User: The target is a GFA family protein from Rhizobium.

Target sequence: MEGVDEDRGSCRCGQVTLKVKSRPLMTMACHCKGCQRMTASAYSLSALFPDDCVEITGLVPVIGGMHGELRHHFCPQCLSWIFTRAEMMGPLINIRATMLDSTAELAPFIETCVAEKLPWVTVPARHSYAQFPLMEDFPKLMGEFAETCA

Starting minibinder: GDDADDAVLRALLRFPYRLLRRPMRAFLRRRGIPVDGDDLDDDVANRVVRLVVRIFDRGDDDDDLPEEEAEVLEMLRIAYRISARHRAWRRARR

All structures and binding outcomes here are computed predictions, not measurements. Does H86R disrupt the binder's association with the target?

Model: Yes, predicted association is weaker, so the starting design remains the parent. The binder's His86, in helix 4, rests against target Ser22. Arginine is longer and charged and may fit that loop poorly, but its placement is too uncertain to tell.

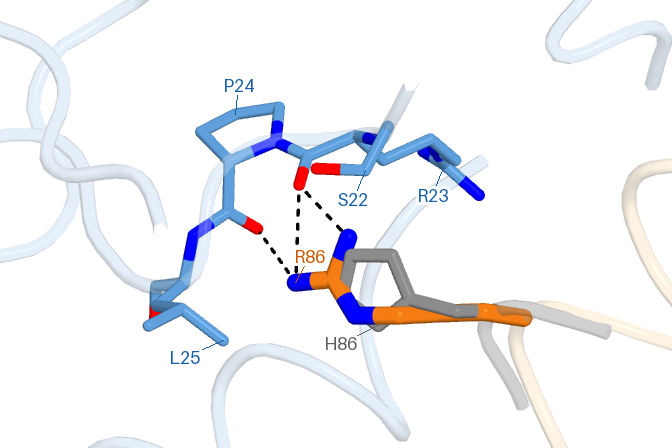
H86R is shown near target Ser22, Arg23 and Leu25, with the old side chain gray, the new one orange and target residues blue. Dashes in these pictures mark polar contacts in a single prediction; some don't hold up in repeat predictions, and the text doesn't count them.

User: Where does V53F+R85K stand relative to the parent?

Model: Ahead in predicted binding, so it becomes the parent. Lys85 keeps arginine's packing against target Ala146 and Glu147 and adds a salt bridge to Glu147. Binder position 53, in helix 3, has no lasting target contact with either side chain, while binder Met75 now meets target Pro139. The charge pairing may help, but neither mutation is tested alone.

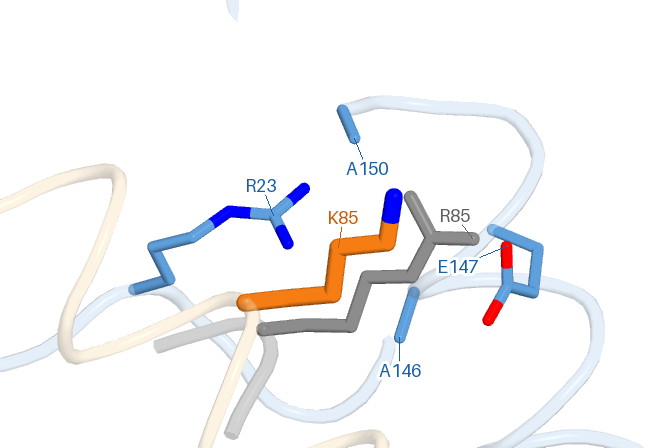
R85K is shown with target Arg23, Ala146 and Glu147.

User: True or false: with R10L+R93M, the binder no longer binds as well as the parent.

Model: True, it is predicted to bind far less well, and both mutations are dropped. In helix 1, leucine cannot replace Arg10's salt bridge to target Asp52. In helix 4, Met93 trades a hydrogen bond to the backbone of target Val4 for packing against Asp5. These polar losses may outweigh a new contact between binder Arg18 and target Met88.

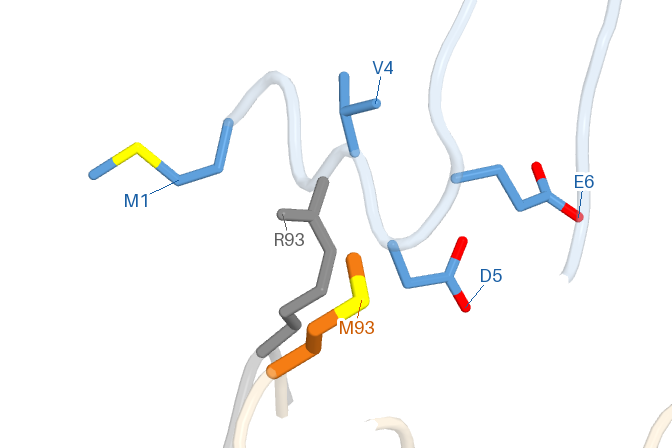
R93M is shown with target Val4 and Asp5.

User: Does A4G+W89F tend to improve or spoil binding?

Model: It spoils predicted binding badly, so the parent stays. Binder Ala4 only grazes target Lys21 and Cys53, whereas Trp89 lies against target Ser22 and Arg23. Neither replacement can be placed reliably. Glycine may loosen helix 1, and phenylalanine offers less surface than tryptophan, but both explanations are conjecture.

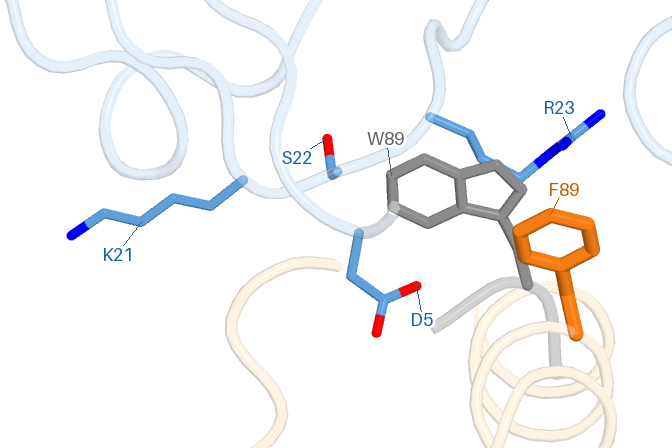
W89F is shown with target Lys21, Ser22 and Arg23.

User: Is P16I+M75Q worth synthesizing if my goal is tighter binding?

Model: Likely yes: predicted binding improves, and this mutant becomes the parent. Binder position 16 stays off the target, and Gln75 touches target Pro139 as methionine did. Binder Arg18 gains a salt bridge to target Glu87, a hydrogen bond to its backbone and packing against Gly90. Meanwhile, binder Arg10 and Leu19 lose target Asp52 and Glu136, respectively. Removing proline may let helix 1 settle differently, though the two effects cannot be separated.

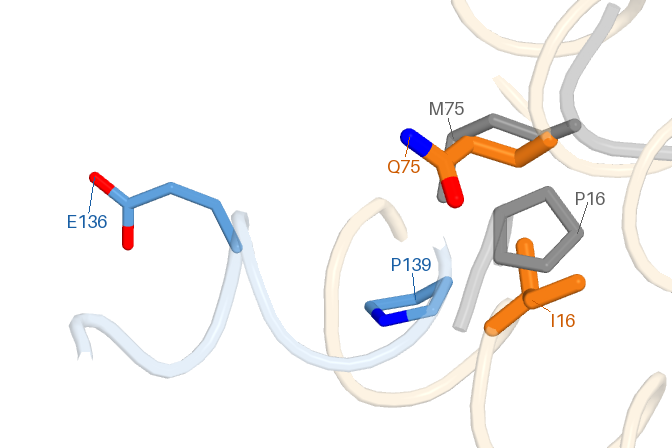
P16I+M75Q is shown with target Glu136 and Pro139.

User: Does A7I+R90L disrupt association?

Model: No, predicted association is about the same, and the parent is kept. Ile7 turns alanine's glancing touch into packing against target Asp52 and Cys53. Leu90 loses arginine's hydrogen bond to the backbone of target Lys21. The gain and loss may cancel, or both may matter little.

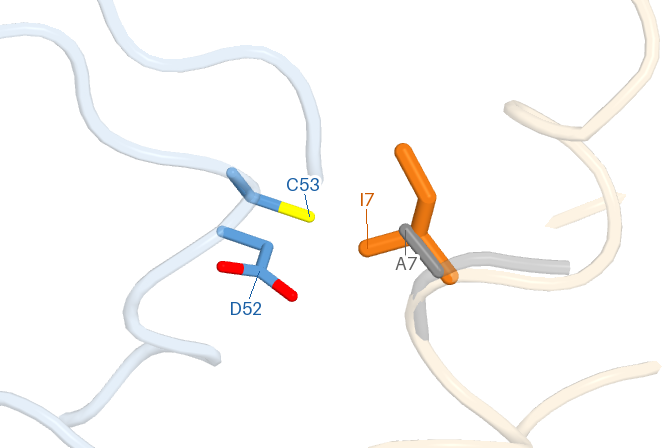
A7I is shown with target Asp52 and Cys53.

User: How does I33V+L76I compare with the parent?

Model: They are level in predicted binding, so neither mutation carries forward. Binder positions 33, in a loop, and 76, in helix 4, make no persistent target contact before or after. Such conservative swaps plausibly leave the binding face alone.

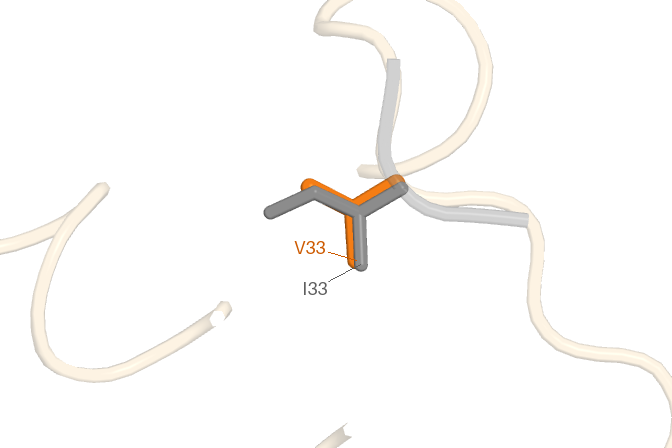
I33V is shown with no target residue close enough to draw.

User: True or false: A7I+I78Q binds less well than the parent.

Model: True, predicted binding weakens, and the parent stays. Ile7 again meets target Asp52 and Cys53, while Gln78 keeps isoleucine's contacts with target Pro139 and Lys140. Since A7I was tolerated alongside R90L, suspicion falls on I78Q. A polar amide probably suits the proline ring and lysine's hydrocarbon stem less well than isoleucine does.

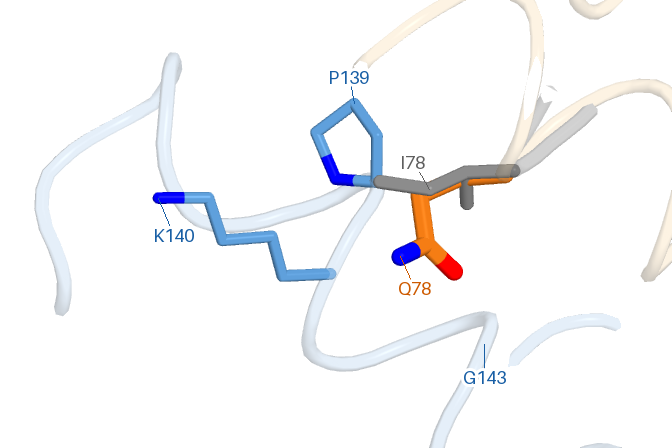
I78Q is shown with target Pro139, Lys140 and Gly143.

User: Does Q75K improve or spoil binding?

Model: It improves predicted binding and joins the parent. Lys75 touches target Pro139 just as glutamine did, and binder Ile82 loses target Ala146, so the contacts do not explain the gain. The positive charge might complement nearby target Glu136, although no salt bridge appears.

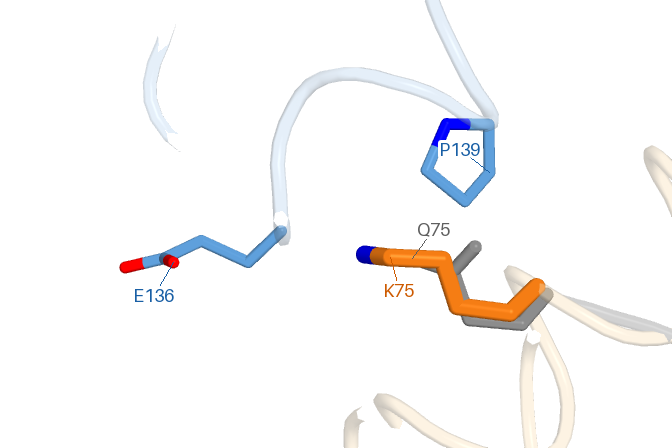
Q75K is shown with target Glu136 and Pro139.

User: Is L12F+R18N worth making for tighter binding?

Model: No, it is expected to bind far worse and is set aside. Binder Leu12 touches target Leu25 and Met142, while the bulkier phenylalanine touches Pro139 and Met142. Asn18, shorter than arginine and uncharged, loses every contact with target Glu87 and Gly90. That loss is a plausible cause, but the ring at position 12 may contribute.

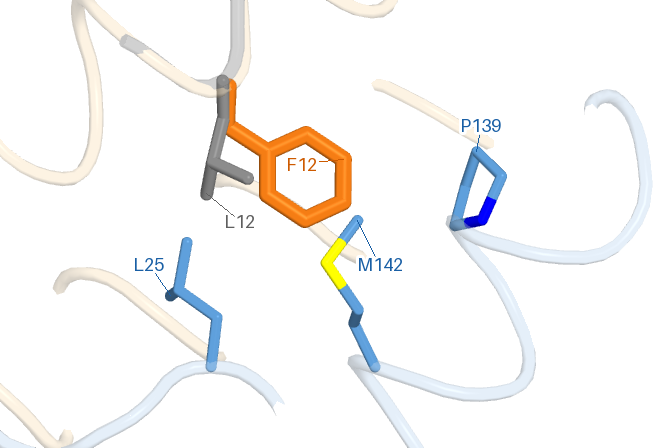
L12F is shown with target Leu25, Pro139 and Met142.

User: Does A7G+A11E disrupt association?

Model: Yes, severely in the prediction, so the parent is unchanged. Glu11 retains alanine's packing against target Pro50 and Pro91 but brings a negative charge beside target Asp52, probably causing repulsion. Gly7 gives up alanine's faint contacts and may also destabilize helix 1.

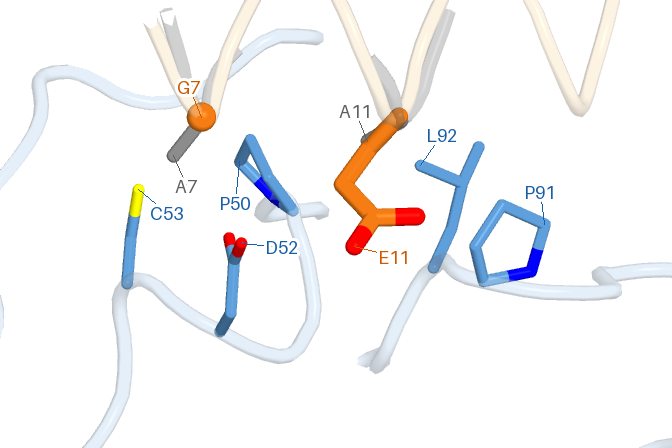
A7G+A11E is shown with target Pro50, Asp52 and Pro91.

User: Where does S83G+A84R stand against the parent?

Model: Ahead in modelled binding, and both mutations carry forward. Neither helix 4 position holds a target contact before or after, and binder Arg90 loses its hydrogen bond to the backbone of target Lys21. The contacts leave this improvement unexplained.

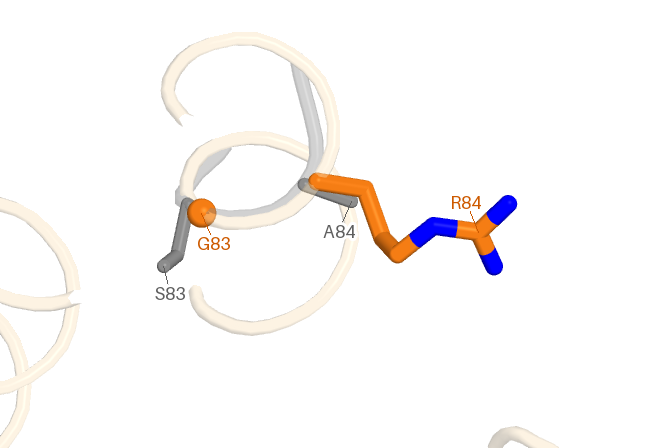
S83G+A84R is shown with no target residue near enough to draw.

User: True or false: K75M+K85R weakens binding.

Model: False, it is predicted to bind about as well, and the parent stays. Met75 keeps target Pro139 and adds Lys140. Arg85 keeps the salt bridge to target Glu147, packs against it and adds a hydrogen bond to the backbone of Ala146. Extra contacts need not mean improvement, and neither lysine appears indispensable.

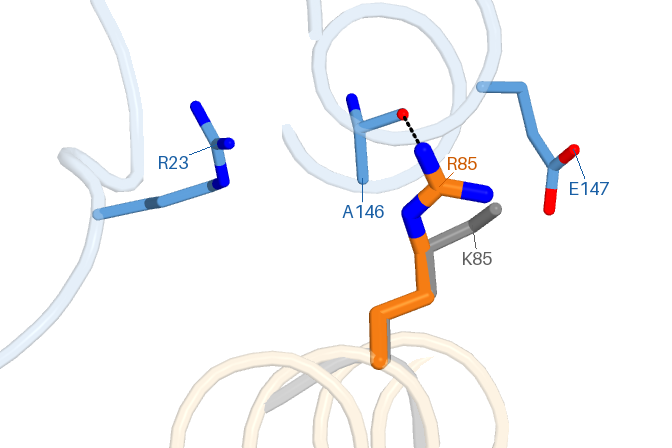
K85R is shown with target Arg23, Ala146 and Glu147.

User: Does F15Q+K85R tend to help or harm binding?

Model: It greatly harms predicted binding and is dropped. Binder Phe15, in helix 1, sits among target Pro91, Leu92, Met135, Phe138, Pro139 and Met142. Glutamine keeps only Leu92 and adds a hydrogen bond to the backbone of target Met88. Arg85 here lacks the salt bridge to target Glu147. Because K85R was tolerated alongside K75M, removing the aromatic ring from this hydrophobic pocket is the likelier cause.

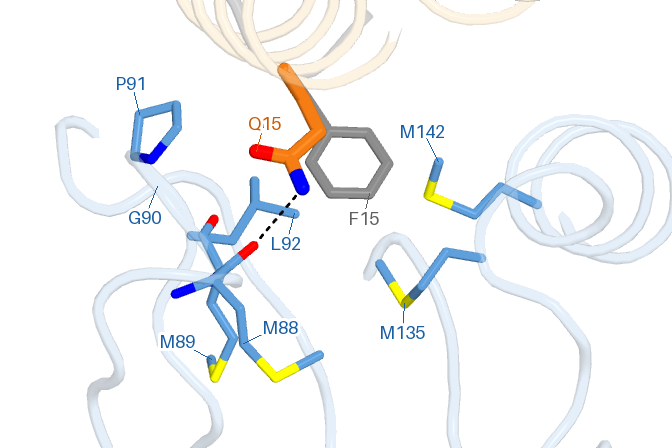
F15Q is shown with target Met88, Pro91, Leu92, Met135 and Met142.

User: Would L12V+L19E be worth synthesizing for tighter binding?

Model: No, computed binding is far worse, so the parent is retained. Val12 still reaches target Leu25. Binder Leu19 lies against target Met135, Glu136 and Pro139, but glutamate keeps only Met135. An acid probably suits this largely nonpolar patch beside Glu136 poorly, though shrinking binder position 12 may also cost something.

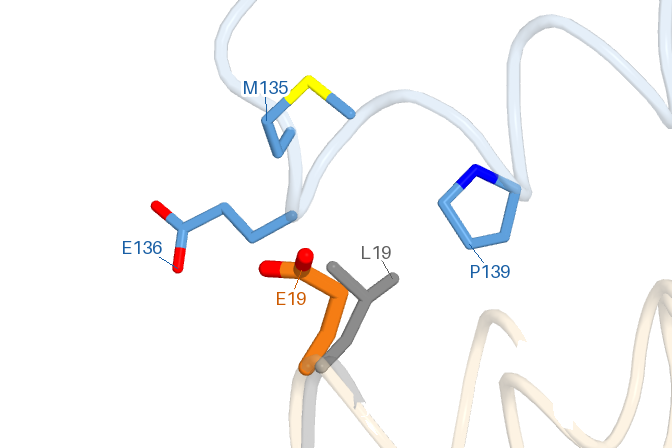
L19E is shown with target Met135, Glu136 and Pro139.

User: Does V8P disrupt association?

Model: Yes, predicted association weakens, and valine stays. Pro8 still touches target Pro50, but binder Phe15 loses target Pro91 and Met142. Proline cannot donate a backbone hydrogen bond, so it may distort helix 1 and shift the ring two turns away.

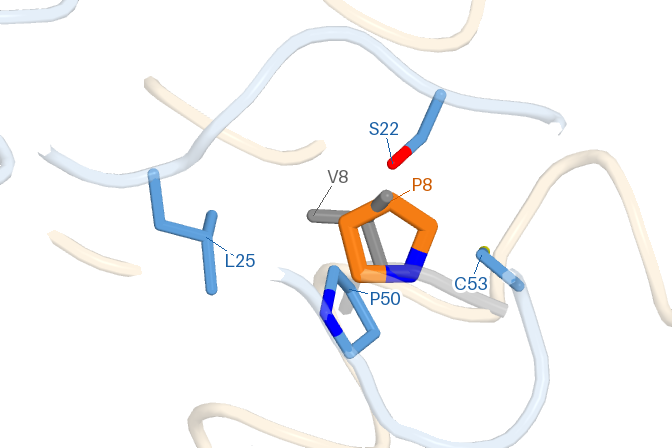
V8P is shown with target Leu25, Pro50 and Cys53.

User: Which design is best overall, and what does this target want from a binder?

Model: The best carries P16I+V53F+M75K+S83G+A84R+R85K. It is predicted to bind far better than the start, with a confidently modelled interface.

Final sequence: GDDADDAVLRALLRFIYRLLRRPMRAFLRRRGIPVDGDDLDDDVANRVVRLVFRIFDRGDDDDDLPEEEAEVLEKLRIAYRIGRKHRAWRRARR

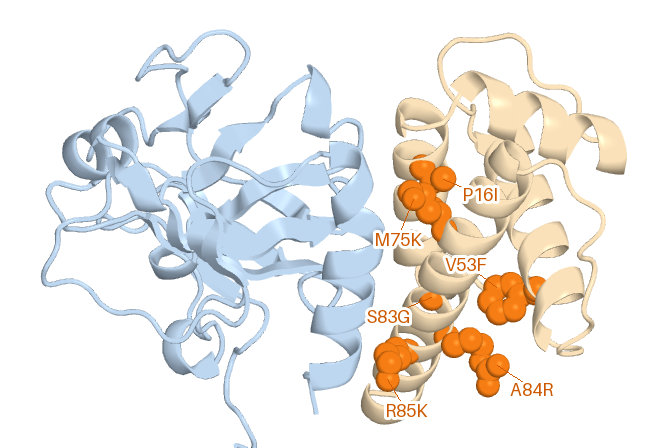
The final complex is shown with the target pale blue, the binder pale orange and side chains that differ from the start as orange spheres.

The predictions favor a nonpolar face on binder helix 1: aromatic Phe15 in the pocket around target Leu92, Phe138 and Met142, Val8 and small Ala11 against target Pro50, Leu12 against target Leu25, and Leu19 against target Met135 and Pro139. Beside these, the binder's long, positive Arg18 pairs with target Glu87.

On helix 4, they favor hydrophobic Ile78 and Ile82 along the target helix from Pro139 to Gly143, a positive residue at 85 facing target Glu147, and the rings of His86 and Trp89 against the target loop around Ser22. At binder position 75, lysine is preferred to glutamine.

They disfavor proline at binder position 8 and arginine at 86. Judging from paired mutations, they also argue against acids at 11 or 19, glutamine at 15 or 78, and giving up Arg18 or Trp89.